# Exploring a nanobody interface with a KOW domain-containing protein

The target is a KOW domain-containing protein from Bifidobacteriaceae.

Target sequence: MDIAKKYANIPQGARVVIRTHDGIDEFSGRIQYRDYVGHVDHTTDNSIVLNRDGSANGHRPSEIVDIPFAKIVRLKPIPERPVLKKID

Starting nanobody, numbered sequentially along the chain: QVKLEESGGGLVQAGRSLRLSCAASEHLLSLLAMGWFRQAPGKERESVAVIVISDSPISYADSVKGRFTISRDNAKKTLYLQMNSLKPEDTAVYYCAAKSPDDEDYASWGQGTQVTVSS

Backbone model:
Amino acid sequence: MDIAKKYANIPQGARVVIRTHDGIDEFSGRIQYRDYVGHVDHTTDNSIVLNRDGSANGHRPSEIVDIPFAKIVRLKPIPERPVLKKID
Amino acid sequence: QVKLEESGGGLVQAGRSLRLSCAASEHLLSLLAMGWFRQAPGKERESVAVIVISDSPISYADSVKGRFTISRDNAKKTLYLQMNSLKPEDTAVYYCAAKSPDDEDYASWGQGTQVTVSS
Repeated sequence: MDIAKKYANIPQGARVVIRTHDGIDEFSGRIQYRDYVGHVDHTTDNSIVLNRDGSANGHRPSEIVDIPFAKIVRLKPIPERPVLKKID
Repeated sequence: QVKLEESGGGLVQAGRSLRLSCAASEHLLSLLAMGWFRQAPGKERESVAVIVISDSPISYADSVKGRFTISRDNAKKTLYLQMNSLKPEDTAVYYCAAKSPDDEDYASWGQGTQVTVSS
């Protein structure tokens, strides 16, 4: 199956968690992973462009990341983060 | 669970080659990774070569780099290990293993095939 077709219809703006493989441990053979949480900006022929959420406390800003379809192990929709209001 | 069956082991002189095969019961593209592992008598099982199925990153143990090549044939549902320039230290039972995306670790293992390298 063409991996591009598996992800071609992901809606713009959806909040997702994407797990990618990120290396192979030479001694154990175990797969290493990295997780990205954010909103889908768009897809290309071979990737998802994700507006990756910044940290909740604001120290790490949001960023645009380009995630090749071929690196994706799992993609799941997730709820929006609750909006926190200032107490006044 | 995918079923895995190794073949191609045997007794071979040092410096010669063998090719191991691992037949899988389902299409390889349903898997995250496959690999070859080996265990010599009295030693822990170790990773030899691993491939990520979707985009083909490969890892080799240092002891086999340049001598062994992992490959696959998706149409035949088969993983291969080409073992060149064999050394007595390569003597072990060789296992094929597979990991699906949903598994924490390699969950499917073959029965193993013996490779014996004589001086």

All structures here were predicted, and every binding outcome was computed from them rather than measured.

## Design 1: L29V/D55M

The binder's L29, in CDR1, only grazed the target's M1. D55, in CDR2, hydrogen-bonded to target H21 and rested against A70.

The predicted call for L29V/D55M was that binding went down, so the starting nanobody remained the current lead. No reliable pose emerged. Methionine is a poor substitute for aspartate's hydrogen-bonding carboxylate, which may explain the drop, though L29V could also have contributed.

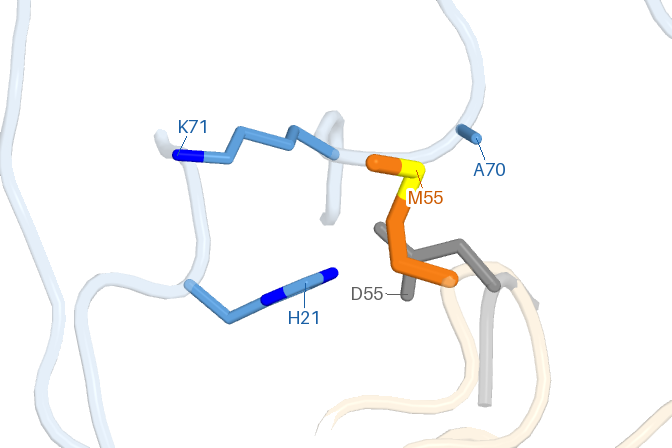
D55M beside target H21, A70 and K71, with the old side chain in gray, the new one in orange and target residues in blue. Throughout, dashed lines are the polar contacts of just the one model drawn; only those that persist from model to model count as bonds in the text.

## Design 2: L29S/K99V

This design paired another replacement of the marginal L29 with one in CDR3, where K99 lay against target I31 and hydrogen-bonded to Y33.

The computed outcome was a gain over the starting nanobody, and L29S/K99V became the current lead. S29 had no stable contact, and V99 only brushed I31 and Y33. New interactions appeared elsewhere: binder S54 hydrogen-bonded to target H21, while D55 and E104 formed salt bridges with target K71 and R19, respectively. Binder P57 eased away from H21. Removing a long, positive side chain may have let the loops settle better against a surface rich in arginine.

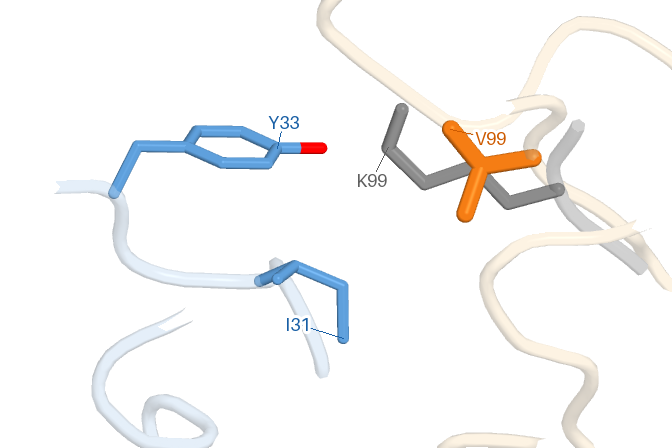
K99V with target I31 and Y33.

## Design 3: S29L/I58T

S29L restored the original leucine at a position that was making no stable contact. I58T replaced a CDR2 residue that just reached target I24.

Applied to the current lead, the pair was predicted to be roughly binding-neutral, and it was not kept. L29 found no lasting partner, T58 still skimmed I24, and binder S54 lost its hydrogen bond to H21. Since leucine could return at little apparent cost, K99V probably accounted for the earlier gain.

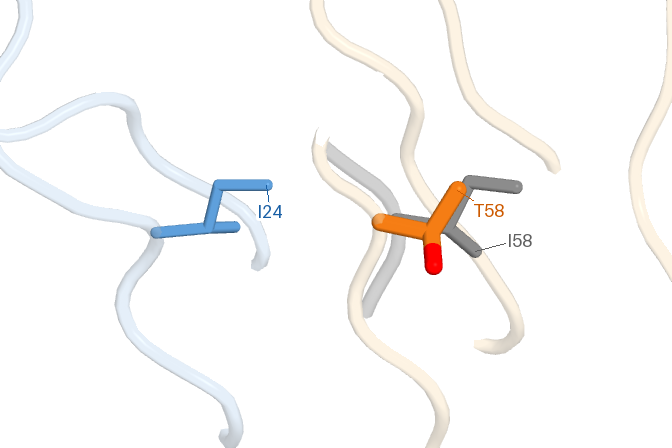
I58T next to target I24.

## Design 4: S59R/D102Y

The binder's S59 sat against target I24, while D102, in CDR3, was at the fringe of target R74.

S59R/D102Y likely made the nanobody a much looser binder than the current lead, according to the prediction, and was dropped. Without a dependable pose, the cause is uncertain. Arginine may have been too large for the space beside I24, and D102Y removed a negative charge near a positive target residue.

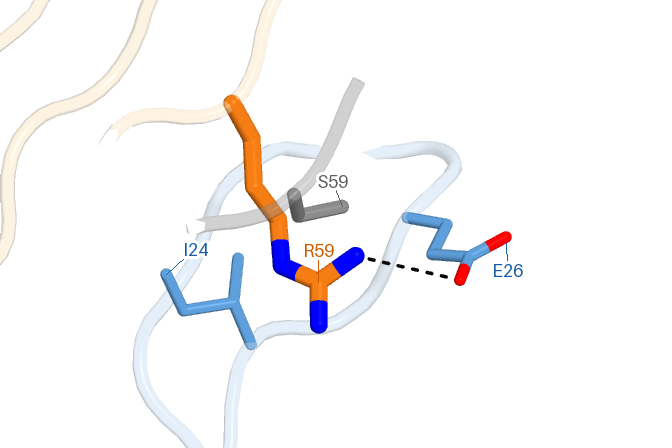
S59R near target I24 and E26.

## Design 5: L32F/D105F

L32, in CDR1, nestled among target H21, I31, Y33 and V73. D105, in CDR3, lay along target R30 and formed a salt bridge with it.

With the current lead as the baseline, L32F/D105F sharply lowered predicted affinity and was set aside. The model could not place the binder with confidence. A rigid ring might fit poorly where leucine had sat, and phenylalanine at 105 could not preserve the salt bridge. Either change could have been responsible.

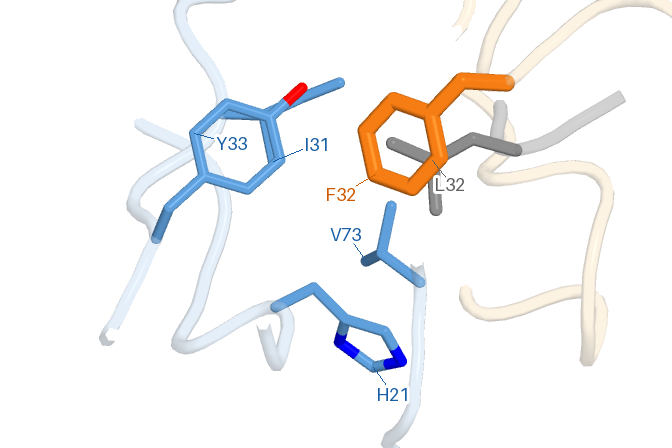
L32F among target H21, I31, Y33 and V73.

## Design 6: D55Y/Y106K

In the current lead, D55 hydrogen-bonded to target H21, touched A70 and paired with K71. Y106, in CDR3, covered target G29 and hydrogen-bonded to its backbone.

The modelled verdict on D55Y/Y106K was that binding fell steeply, so the lead stayed. No credible pose was found. The pair removed the charge that complemented K71 and put a lysine near target R30, both plausibly unfavorable. It also gave up a flat ring, a shape well suited to lying over glycine.

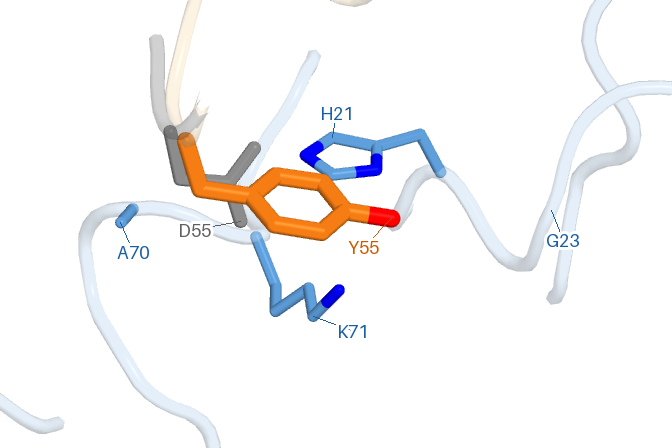
D55Y laid onto the earlier design's pose, with target H21, G23, A70 and K71.

## Design 7: V99K/Y106F

V99K put lysine back where valine lightly touched target I31 and Y33. Y106F removed only the hydroxyl from the tyrosine that lay on G29 and bonded to its backbone.

Compared with the current lead, the predicted outcome was a large loss, and neither replacement was kept. K99 recovered its original contacts, and binder P57 returned to H21. F106, however, made no hydrogen bond and scarcely reached G29. Also gone were the links from binder S54 to target H21, D55 to K71, and the P101 backbone to R74. The hydroxyl may anchor the ring, but the returning lysine could share the blame.

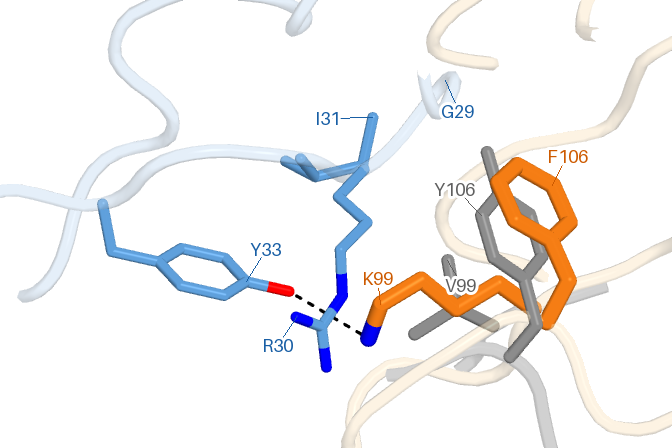
Y106F and V99K with target G29, R30, I31 and Y33.

## Design 8: S54E/S59G

Both replacements changed CDR2 serines. S54 hydrogen-bonded to target H21 and the backbone of A70, and S59 rested on I24.

Applied to the current lead, S54E/S59G strongly disfavored binding in the model and was discarded. E54 made neither hydrogen bond and only grazed A70, while G59 had faint contact with I24 and E26. Binder L32 also lost its packing on target I31, as did framework S47 on target S28. Serine's short reach and hydroxyl may suit the A70 backbone, and glycine left no side chain to meet I24.

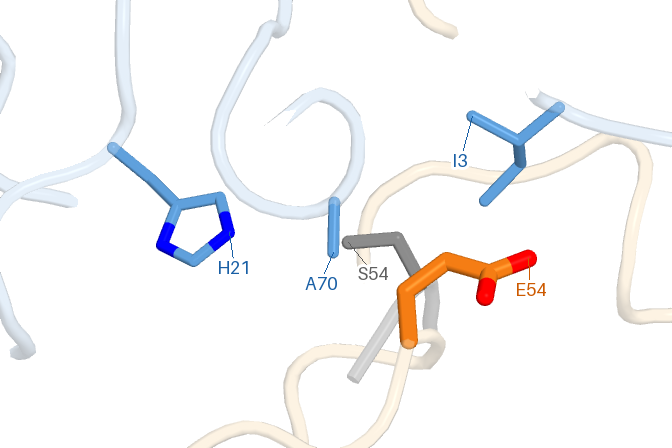
S54E near target I3, H21 and A70.

## Design 9: I58V/P101T

The binder's I58 had only a glancing contact with target I24. P101, in CDR3, pressed against V73 and hydrogen-bonded through its backbone to R74.

The prediction suggested that I58V/P101T made a far looser binder, leaving the current lead in place. There was no trustworthy pose to inspect. Position 58 had already tolerated threonine, so suspicion falls on P101T. Proline restricts the backbone and may have held CDR3 in a useful shape.

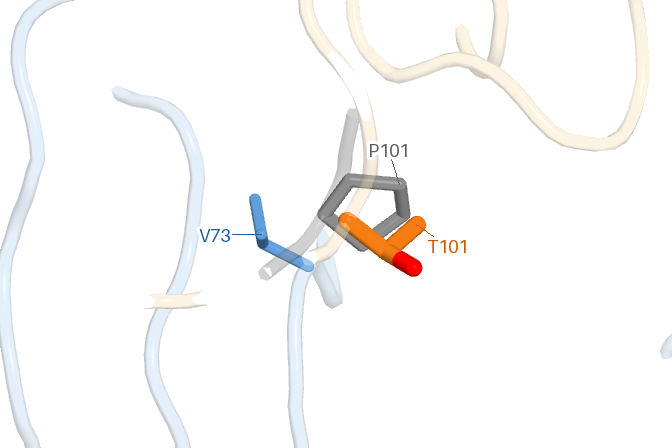
P101T laid onto the earlier design's pose, beside target V73.

## Design 10: L32F/S54V

Here L32, which contacted target H21, I31, Y33 and V73, changed together with S54, the hydrogen-bond partner of H21 and the A70 backbone.

Against the current lead, L32F/S54V lowered computed affinity by a wide margin and was not carried forward. F32 kept H21 and V73 but no longer packed against I31 or Y33, so the larger side chain reached less of the patch. V54 touched A70 but had no hydroxyl to offer. Poorer fit and lost hydrogen bonds may both have mattered.

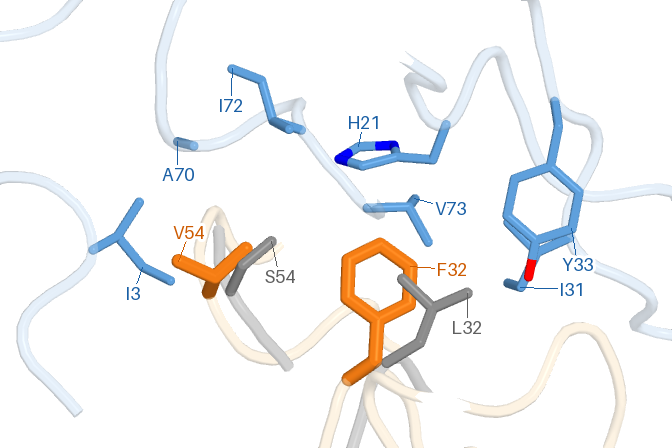
L32F and S54V with target I3, H21, I31, Y33, A70, I72 and V73.

## Design 11: L32M/P57N

This design again replaced L32 in its cluster of target H21, I31, Y33 and V73. It also replaced P57, a CDR2 residue in light contact with H21 and I24.

The predicted call for L32M/P57N was a steep drop in binding, and the current lead held. The pose was too uncertain to explain it. Unbranched methionine may have fitted less snugly than leucine, and polar asparagine may have been a poor neighbor for I24.

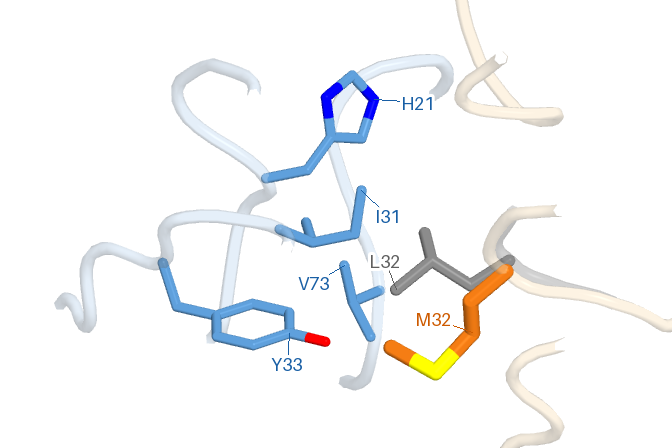
L32M laid onto the earlier design's pose, among target H21, I31, Y33 and V73.

## Design 12: A33Y/V52E

The binder's A33, in CDR1, sat against target I31. V52, in CDR2, rested on H21 and I24.

Relative to the current lead, the modelled outcome was a heavy loss, and the pair was rejected. No convincing complex emerged. Tyrosine probably needed more room than alanine's site offered, while glutamate put a charge against the hydrophobic I24. Their separate effects are unknown.

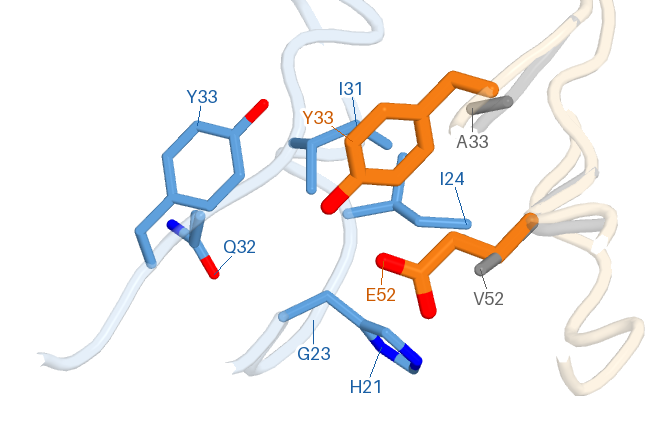
V52E and A33Y laid onto the earlier design's pose, with target H21, G23, I24, I31, Q32 and Y33.

## Design 13: L32I/P57L

L32I shifted the branch point of the side chain touching target H21, I31, Y33 and V73. P57L replaced the proline that skimmed H21 and I24.

Applied to the current lead, L32I/P57L was predicted to favor binding. It became the new lead, retaining L29S/K99V. I32 packed only on V73, while L57 lay against target G23 and I24. Binder E104 gained packing and a backbone hydrogen bond with target Y33. In exchange, the hydrogen bonds from binder S54 to target H21 and from P101 to R74 disappeared, as did D55's packing on A70. Better hydrophobic coverage of I24 and a resettled CDR3 may have outweighed those losses, though neither replacement was tested alone.

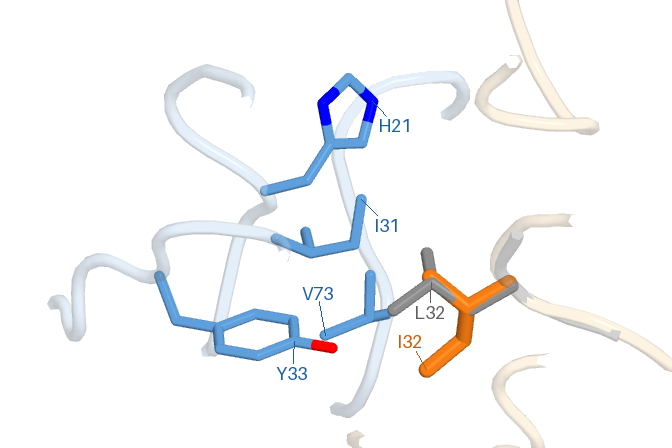
L32I with target H21, I31, Y33 and V73.

## Design 14: S54Y/E104W

S54 now touched target A70 and hydrogen-bonded to its backbone. E104 formed salt bridges with R19 and R74, alongside its contacts with Y33.

S54Y/E104W was expected to make a looser binder than the current lead and was not adopted. Y54 shifted to target I72 and V73. W104 spread across R19, Y33, V73 and R74 and kept the backbone bond to Y33. The broader packing apparently did not make up for losing the salt bridges and the hydrogen bond to A70.

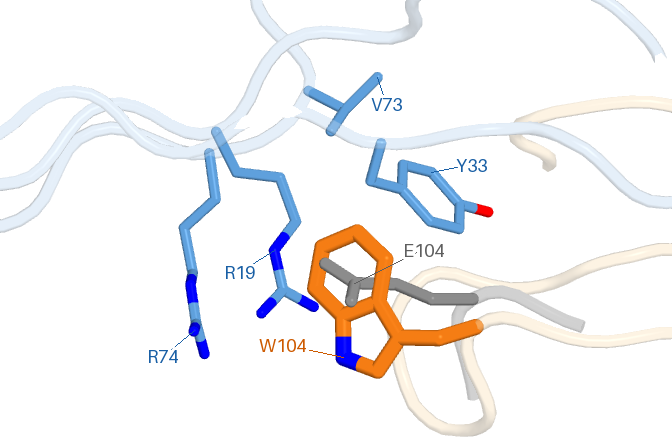
E104W among target R19, Y33, V73 and R74.

## Design 15: I32V/Y106D

I32V shortened the side chain resting on target V73. Y106D replaced the tyrosine that covered G29 and bonded to its backbone.

With the current lead as the baseline, predicted affinity fell markedly, and the pair was dropped. No reliable pose was available. Aspartate's charge might seem attractive near target R30, but it offers neither tyrosine's reach nor its flat face. Valine may also have weakened the contact with V73.

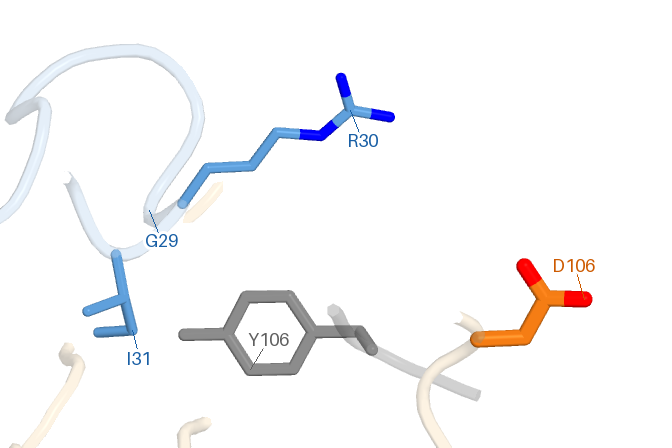
Y106D laid onto the earlier design's pose, near target G29, R30 and I31.

## Design 16: L57F/Y106Q

The binder's L57 lay on target G23 and I24, while Y106 made its packing contact and backbone hydrogen bond at G29.

The computed call for L57F/Y106Q was that binding went far down, so the current lead stood. The binder again lacked a well-defined pose. Glutamine can donate a hydrogen bond but has no ring to lay over G29, and phenylalanine may have fitted position 57 less well than leucine.

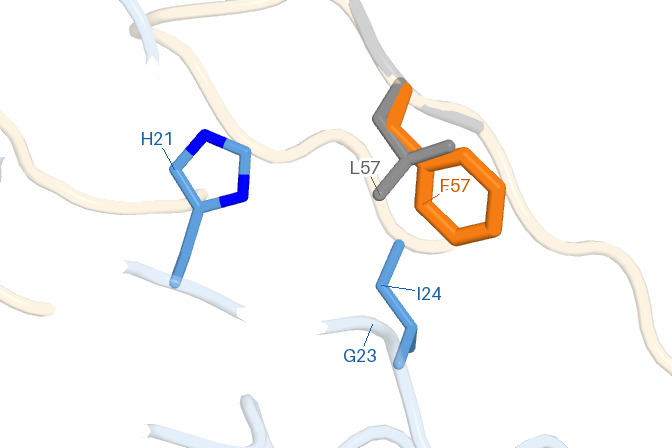
L57F laid onto the earlier design's pose, with target H21, G23 and I24.

## Design 17: I32R/L57F

This design left Y106 intact and replaced I32, against target V73, and L57, against G23 and I24.

The predicted outcome relative to the current lead was a large loss, and the pair was not kept. R32 packed on I31 and V73 and hydrogen-bonded to the V73 backbone. F57 retained I24 but lost G23, and binder S54 no longer packed on A70. In the framework, F37 met target G29, E46 met F27, and S47 formed a backbone hydrogen bond with F27. These added contacts do not explain the drop, although they suggest that the binder had shifted. Placing a charge in a hydrophobic patch may have been costly.

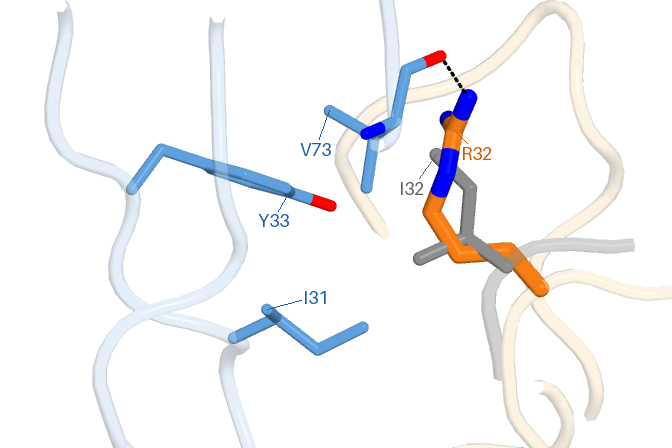
I32R beside target I31, Y33 and V73.

## The resulting nanobody

Design 13 was the best overall, carrying L29S/L32I/P57L/K99V. Its predicted binding was far better than that of the starting nanobody, and its modelled interface was moderately confident.

Final sequence: QVKLEESGGGLVQAGRSLRLSCAASEHLSSLIAMGWFRQAPGKERESVAVIVISDSLISYADSVKGRFTISRDNAKKTLYLQMNSLKPEDTAVYYCAAVSPDDEDYASWGQGTQVTVSS

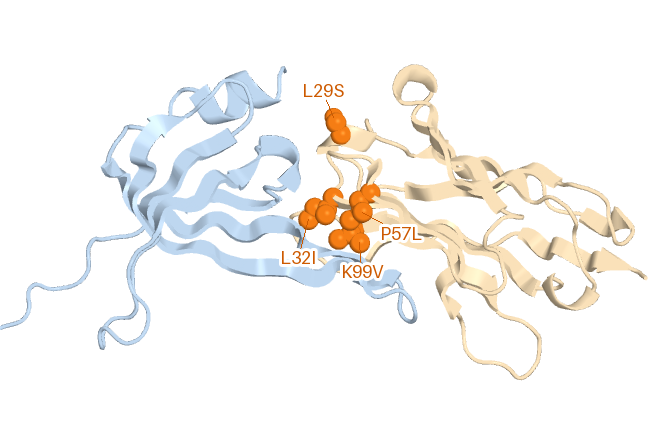
The final complex, with the target in pale blue, the binder in pale orange and side chains that differ from the start as orange spheres.

## What this target wants from a binder

The predictions favor compact, aliphatic side chains against the target's hydrophobic residues. Binder V50, V52 and L57, helped by the small S59, covered target I24, while A33 met I31 and I32 met V73. Size alone was no guide at position 32: designs with phenylalanine, methionine, valine or arginine there all fared worse. Position 99 appeared to prefer valine to lysine, whereas 29 and 58 tolerated some change.

Around that core, the predictions favor specific polar partners. Binder E104 paired with target R19 and R74, D105 with R30, and framework K65 with E26. S54 hydrogen-bonded to the target's A70 backbone, D55 to H21, and Y106 to the G29 backbone. Every design that replaced S54, D55 or Y106 lost predicted affinity.

Because replacements came in pairs, these preferences remain inferences. Taken together, the predictions argue against trading those polar partners for hydrophobic bulk, putting large rings or charges against target I24, I31 and V73, or removing the proline at binder position 101.